# Side-chain requirements of a minibinder against a TetR C-terminal domain

A phenylalanine on a loop of the target sits between the binder's first helix and its third strand, touching both. It belongs to a tetracycline repressor TetR C-terminal domain-containing protein from Streptomycetaceae, paired here with variants of a 91-residue minibinder. Nothing was assayed: all structures and effects on binding are a model's predictions.

Target sequence: MHRRMTAGPLPADPPGAWQQQLTAFCRTLRTELLRHRDGAKVYGGARFTGTGYAASLEGHLRVMTEAGFTLAQAPRVGGTAYAYTMGFVSEEQGVRPMRDERREGYDIEEWAARLAAHPLAAAAGPEVFTDYDQQVEEGLRMIVAGAEAVYGGPS

Starting binder: SNPYKKPLLTISAILDLMPILKKMVDKNGLDKVYAAIIIDKADNDKVKTLYSDSEKELKKMVKEFKKEKGESNVKIVNEIEFSKETLSYVQ

Predicted complex (target, then binder):
């Protein structure tokens, strides 16, 4: 199967670099947000002014368009992954405000007991409120795969 | 080569600045505060932050910083406005 990865010199990163670069960005973004209580909400509320962000945006768009995405598709792929990550961390911090904390009401056994009349919901606590590292990686994998399926075809 | 590396460093600096801005807003009863996130090429590409309760004063501080360091040594990566409502999430 031929890939659309051949337009000019590649960056120092390996083949498939847009997938790896975007995933690594979102993973590190989550790490930084988790360093602060409600970091996702505070950072997400910041209003960026000026044009200093333009170099980073241009770099993202270059990576994506060189990978075969159109200029219309590129910001949607990045924007989807970014929005998912911000929302994911916001919800994660609602359950555990800091890494070693868990907000009252999200204890797995208490959750199961409270929802006992709805056995699937009761059993889902561990799937929803633990293993956040695995959850975010799976979500980002779904987004990357979705971008390829919806926009790229063979790319 | 990676277009995401420098944005991540500036995100870290922004997050570290938030408690300082929260105190400033609370102490002075401000509605908004302003920050500039800068890469200082004359100091090993370190991330520097400038902030003020006035957008005009912030721009003056940035101008003076450029004069001090040499304009070619100063890269403004972000200019940011925070409302007191947004900073109310800061503990």
């Amino acid at each position: 199967m031929h890939r659309r990865m051949t337009a000019g010199p590649l960056p120092a990163d390996p083949p498939g670099a847009w997938q790896q670069q975007l995933t690594a960005f979102c993973r590190t973004l989550r790490t930084e947000l988790l360093r602060h209580r409600d970091g996702a909400k505070v950072y997400g509320g910041a209003r960026f002014t000026g044009t200093g962000y333009a170099a980073s945006l241009e770099g993202h768009l270059r990576v994506m368009t060189e990978a075969g995405f159109t200029l219309a598709q590129a910001p949607r792929v990045g924007g989807t992954a970014y929005a998912y990550t911000m929302g994911f961390v916001s919800e994660e911090q609602g359950v555990r405000p800091m890494r070693d904390e868990r907000r009252e009401g999200y204890d797995i056994e208490e959750w199961a007991a409270r929802l006992a009349a709805h056995p699937l919901a009761a059993a889902a606590g561990p799937e929803v409120f633990t293993d956040y590292d695995q959850q975010v990686e799976e979500g980002l994998r779904m987004i990357v795969a979705g971008a390829e399926a919806v926009y790229g075809g063979p790319s | 080569s990676n277009p995401y590396k420098k944005p991540l460093l500036t995100i870290s600096a922004i997050l570290d600045l938030m408690p300082i801005l929260k105190k400033m807003v609370d102490k002075n009863g401000l509605d908004k505060v302003y920050a500039a996130i800068i890469i200082d090429k004359a100091d090993n590409d370190k991330v520097k932050t400038l902030y003020s309760d006035s957008e005009k004063e912030l721009k003056k501080m940035v101008k003076e910083f450029k004069k001090e360091k040499g304009e070619s040594n100063v890269k403004i990566v972000n200019e940011i406005e925070f409302s007191k409502e947004t900073l109310s999430y800061v503990q």

That phenylalanine is F48. In the starting complex, binder helix 1 lies across the target's helical residues F25, L29 and Y43, while strand 3 forms backbone hydrogen bonds with target R47, T49 and Y53. Binder helix 3 covers target K41, V42 and G45. Each mutant is made from, and compared with, the best design so far, called the parent sequence.

## 1. K6E

The K6E mutant's engagement with the target is predicted to intensify. The lysine, in binder helix 1, has no stable partner, and the glutamate only grazes target S56. The pose shifts, however, bringing binder P3 against target H60 and parting binder L8 from target L29. Reversing the charge may help by altering how the helix sits, since the glutamate's own contact explains little. K6E is carried forward.

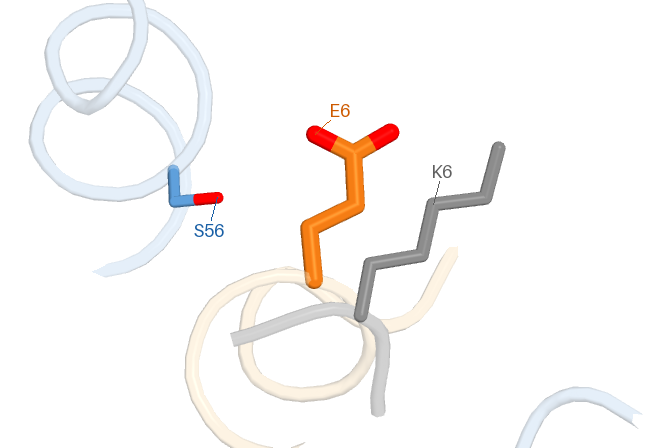
Binder edit K6E beside target S56, with the old side chain gray, the new one orange and the target residue blue. These views use one predicted model apiece and draw its polar contacts as dashes; some don't hold up in repeat predictions, and the text doesn't count them.

## 2. I11V

In simulations of the complex, the I11V mutant is predicted to bind more favorably than the parent sequence. Valine keeps isoleucine's branched, nonpolar character with one carbon fewer, and still rests against target L29 and Y43. Nearby in helix 1, L8 regains target L29 and T10 meets target F48. Binder L15 loses target E32, and V77 loses its backbone hydrogen bond to target Y53. The smaller side chain plausibly lets its neighbors settle closer. I11V joins the parent sequence.

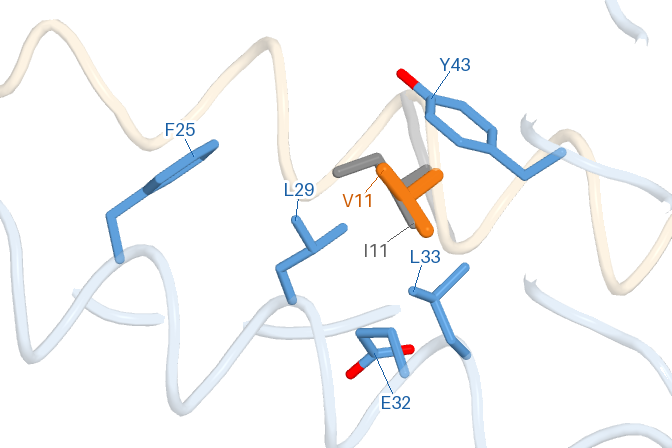
Binder edit I11V among target F25, L29, E32, L33 and Y43.

## 3. Y89F

The binder with Y89F is predicted to match the parent sequence. Either ring at this helix 3 position lies against target K41, so the tyrosine hydroxyl appears dispensable. The edit is not kept.

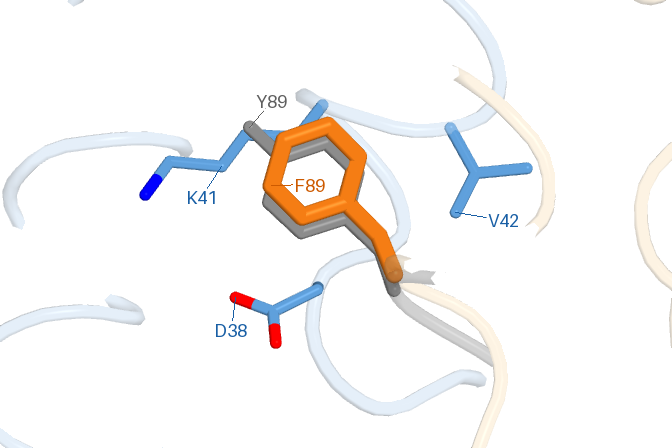
Binder edit Y89F with target D38, K41 and V42.

## 4. L8A

Following L8A, the binder is expected to hold the target more weakly. Leucine reaches from helix 1 across target F25, T28 and L29, whereas alanine reaches only F25. In the shifted pose, binder P3, Y4 and P7 pick up target V63, L22 and F25, respectively, but P3 loses its backbone hydrogen bond to target S56 and L15 leaves target G39. The new contacts apparently cannot replace leucine's coverage of this largely nonpolar patch. L8 stays.

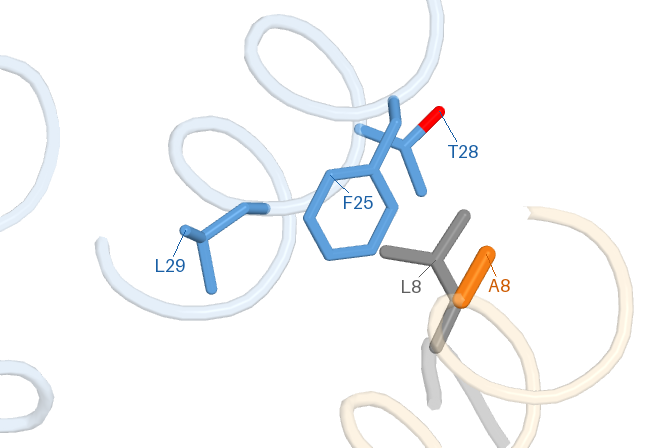
Binder edit L8A with target F25, T28 and L29.

## 5. N2F/E6M

With N2F/E6M in place, predicted binding falls steeply. Binder N2, in the opening loop, has no lasting contact, and phenylalanine there only brushes target Y82. At binder position 6, a glancing contact with target S56 gives way to methionine packing against target Y43 and F48.

The binder moves, so that its K5 engages the target's A46 backbone and F48, and its L9 meets target L10. Binder P3 lets go of target S56, G59 and H60. The added hydrophobic groups may draw the helix into a poorer arrangement, although neither edit can be blamed alone. Both are dropped.

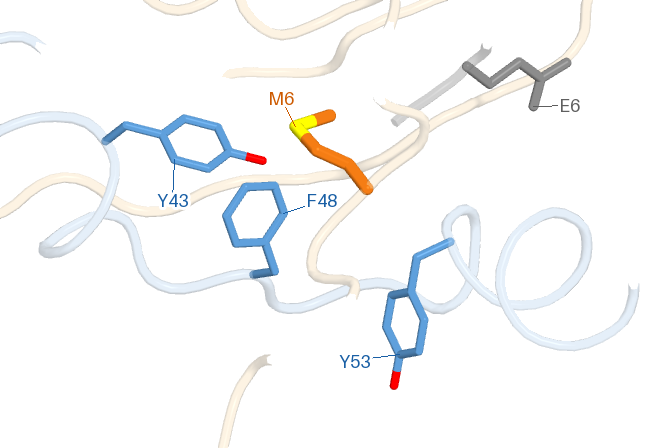
Binder edit E6M near target Y43, F48 and Y53, with the old binder laid onto the new pose.

## 6. E6Y/D16K

For E6Y/D16K, computed affinity is maintained. Tyrosine at binder position 6 skims target S56, as glutamate does. Farther along helix 1, lysine gives up the salt bridge between D16 and target R35 for a marginal contact with target H36. The bridge may be worth little, as is common for ion pairs exposed to water, though the edits could also offset each other. The parent sequence stands.

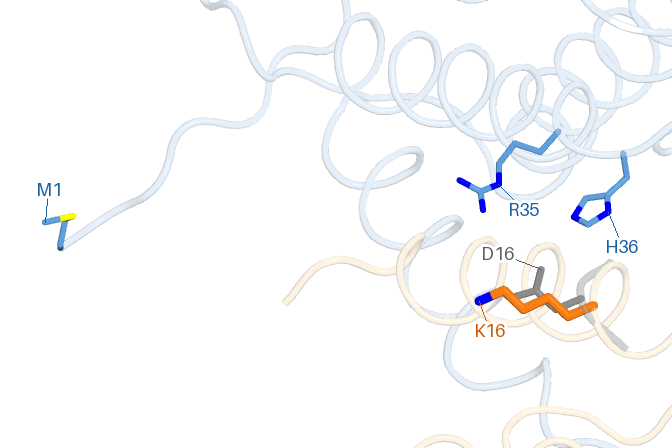
Binder edit D16K with target M1, R35 and H36.

## 7. S12A/D16E

The S12A/D16E mutant's modelled engagement remains steady. Binder S12, in helix 1, lightly touches target E32 and R35, and alanine keeps only the touch on E32. Glutamate at position 16 preserves the negative charge but not the salt bridge to R35, grazing target M5 and H36 instead. This again suggests that the bridge is not essential. Neither edit is retained.

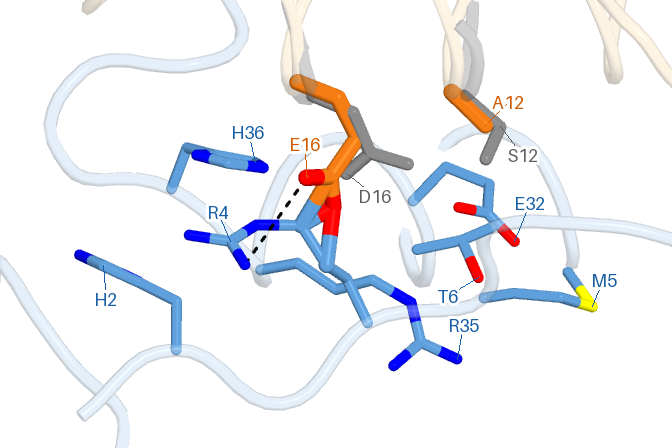
Binder edits D16E and S12A with target H2, R4, M5, T6, E32, R35 and H36.

## 8. S12A/D45Y

In the simulated complex, the S12A/D45Y mutant is predicted to bind about as favorably as the parent sequence. Alanine again just reaches target E32, while binder position 45, in strand 2, makes no persistent contact as aspartate or tyrosine. With S12A tolerated in both pairings, the serine hydroxyl probably adds little. The parent sequence is unchanged.

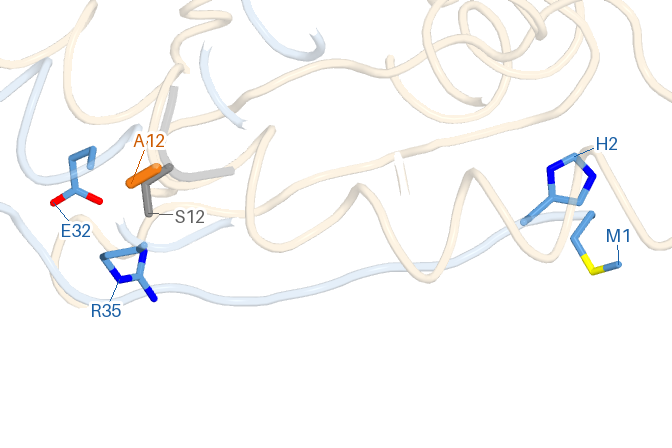
Binder edit S12A with target M1, H2, E32 and R35.

## 9. F82L/Y89R

The binder with F82L/Y89R is computed to perform on a par with the parent sequence. Leucine in strand 3 takes over phenylalanine's contact with target A46, although binder I80 loses its own. Arginine at position 89 still lies along target K41 despite the like charges, presumably through the aliphatic parts of the side chains. Neither position seems to require a ring, and the edits are set aside.

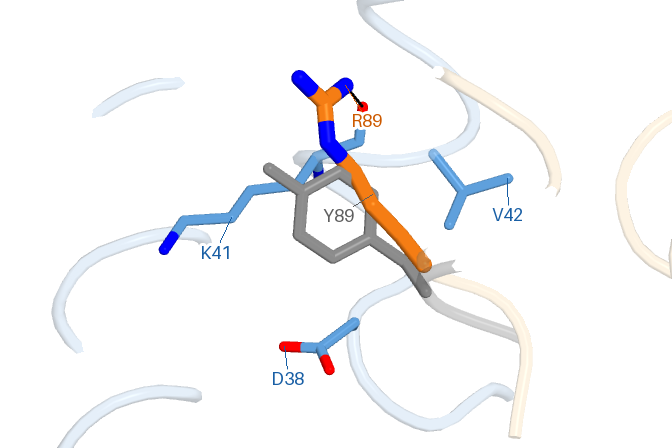
Binder edit Y89R with target D38, K41 and V42.

## 10. M18L

Following M18L, the binder is predicted to bind as strongly as before. Both hydrophobic side chains reach from helix 1 to target V42. Binder L15 regains target E32, F82 meets V42, and V77 recovers its backbone bond to target Y53, while T10 loses target F48. These rearrangements bring no net advantage, so M18L is not adopted.

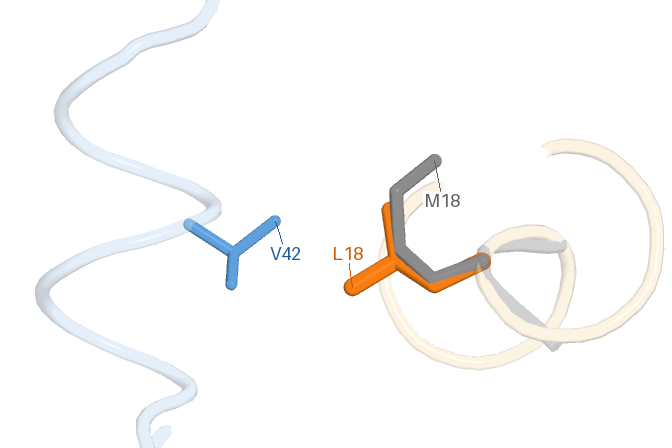
Binder edit M18L beside target V42.

## 11. Y4Q

With Y4Q in place, modelled binding drops sharply. The tyrosine near the start of helix 1 nestles against target Q21, F25 and H60 and hydrogen-bonds to H60. Glutamine makes only faint contact with these residues and target S56, and binder P3 comes away from target G59 and H60. Glutamine can form hydrogen bonds but lacks a broad aromatic face, which suggests that the ring anchors this end of the helix. The hydroxyl's share is not tested separately. Y4 is retained.

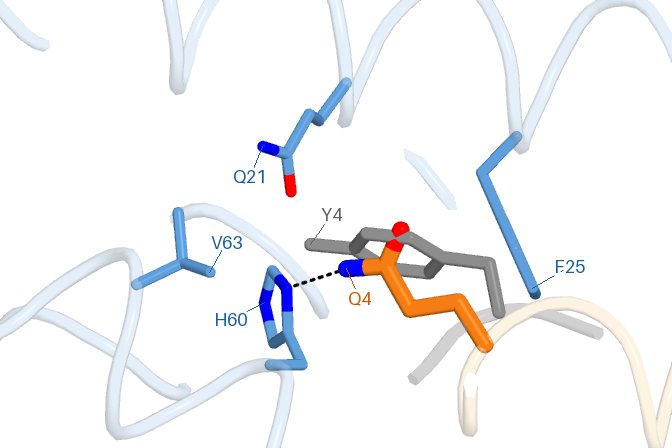
Binder edit Y4Q among target Q21, F25, H60 and V63.

## 12. D16K/M18A

For D16K/M18A, predicted affinity improves. Lysine again trades the salt bridge with target R35 for a light touch on H36, and alanine scarcely reaches target V42, against which methionine packs. Elsewhere, binder L15 gains target Y43, F82 gains V42, and V77 restores its backbone bond to target Y53, while I80 loses target A46.

Less bulk at position 18 may let the surrounding residues fit better. However, M18A is not tested alone, and the F82 and V77 gains also accompany the neutral M18L, so the contacts explain the result only partly. Both edits are carried forward.

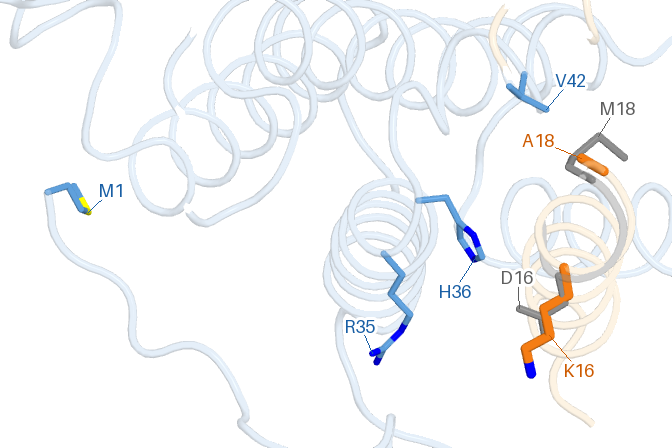
Binder edits D16K and M18A with target M1, R35, H36 and V42.

## 13. E79A

The E79A mutant's engagement is expected to hold steady. Alanine loses the glutamate's packing against target G50 but keeps the hydrogen bonds to target T49. These come from the backbone of binder strand 3, which probably explains why the side chain can be shortened. The parent sequence keeps E79.

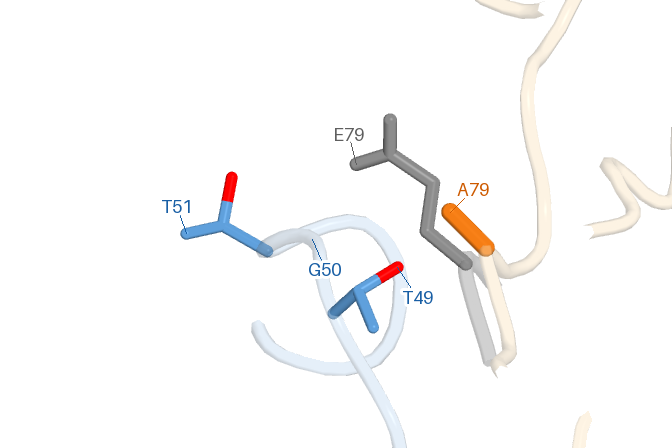
Binder edit E79A with target T49, G50 and T51.

## 14. K16T

In simulations, the K16T mutant is computed to bind as favorably as the parent sequence. Threonine, like lysine, only brushes target H36. The earlier gain from D16K/M18A is therefore unlikely to depend on a positive charge here. K16 remains.

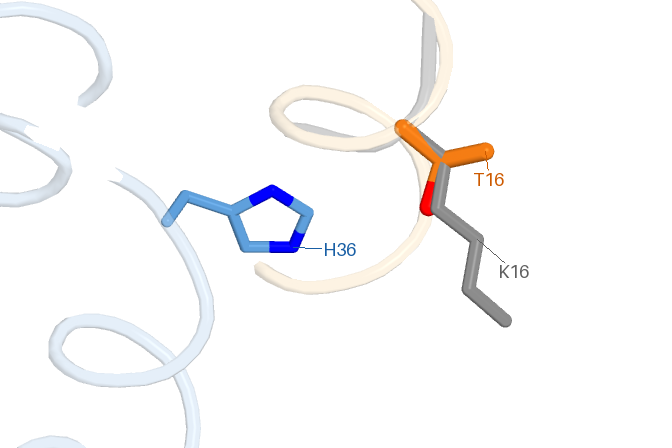
Binder edit K16T beside target H36.

## 15. A18S

The binder with A18S is predicted to equal the parent sequence. Both small side chains sit at the fringe of target V42, and binder Y89 gains contact with target D38 without evident benefit. Position 18 thus seems not to need a hydrophobic residue. The edit is not taken up.

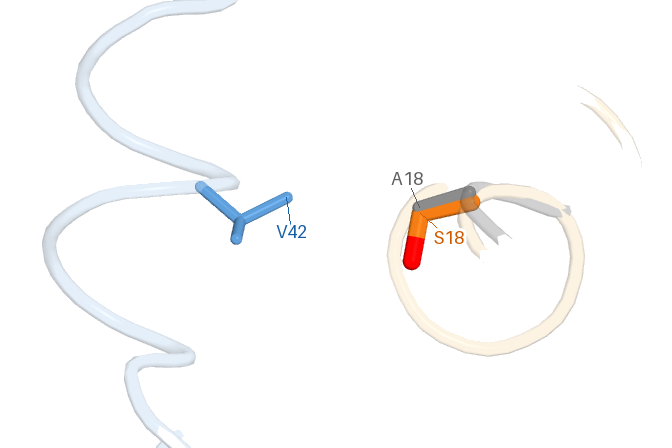
Binder edit A18S beside target V42.

## The resulting design and the target's preferences

The best design of the series is K6E/I11V/D16K/M18A. It is predicted to bind far better than the starting binder, and its interface is modelled with confidence.

Final binder: SNPYKEPLLTVSAILKLAPILKKMVDKNGLDKVYAAIIIDKADNDKVKTLYSDSEKELKKMVKEFKKEKGESNVKIVNEIEFSKETLSYVQ

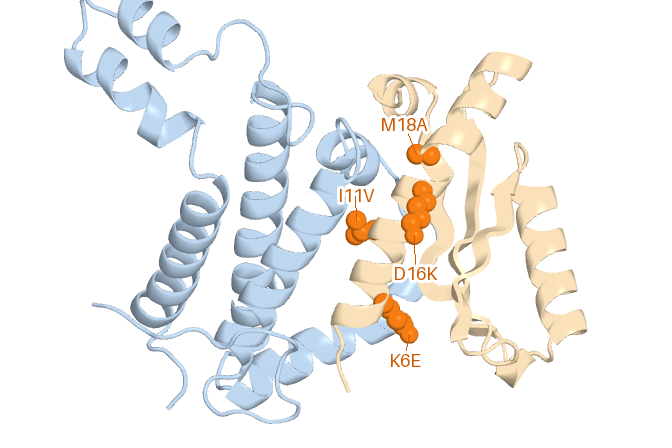
The whole final complex, with the target pale blue, the binder pale orange and the side chains that differ from the start as orange spheres.

The predictions favor a binder whose first helix is anchored by tyrosine at position 4, against target Q21, F25 and H60, and by a leucine-sized hydrophobe at position 8, against target F25, T28 and L29. Binder P3 adds contact with target S56, G59 and H60, and L15 covers target L33, H36, G39, V42 and Y43. At position 11, valine is preferred to isoleucine. Glutamate is preferred to lysine at position 6, and a small residue at 18 does well alongside lysine or threonine at 16.

Along the target's F48 loop, the modelled interface relies on backbone pairing from binder positions 77, 79 and 81, with N78 and I80 against the ring itself. Of these, only position 79 is varied, and alanine suffices there. Binder positions 12, 82 and 89 also tolerate the substitutions tried, and a salt bridge to target R35 appears unnecessary. The predictions argue against removing the ring at position 4, truncating position 8, or pairing phenylalanine at 2 with methionine at 6, each of which also disturbs the contacts of binder P3.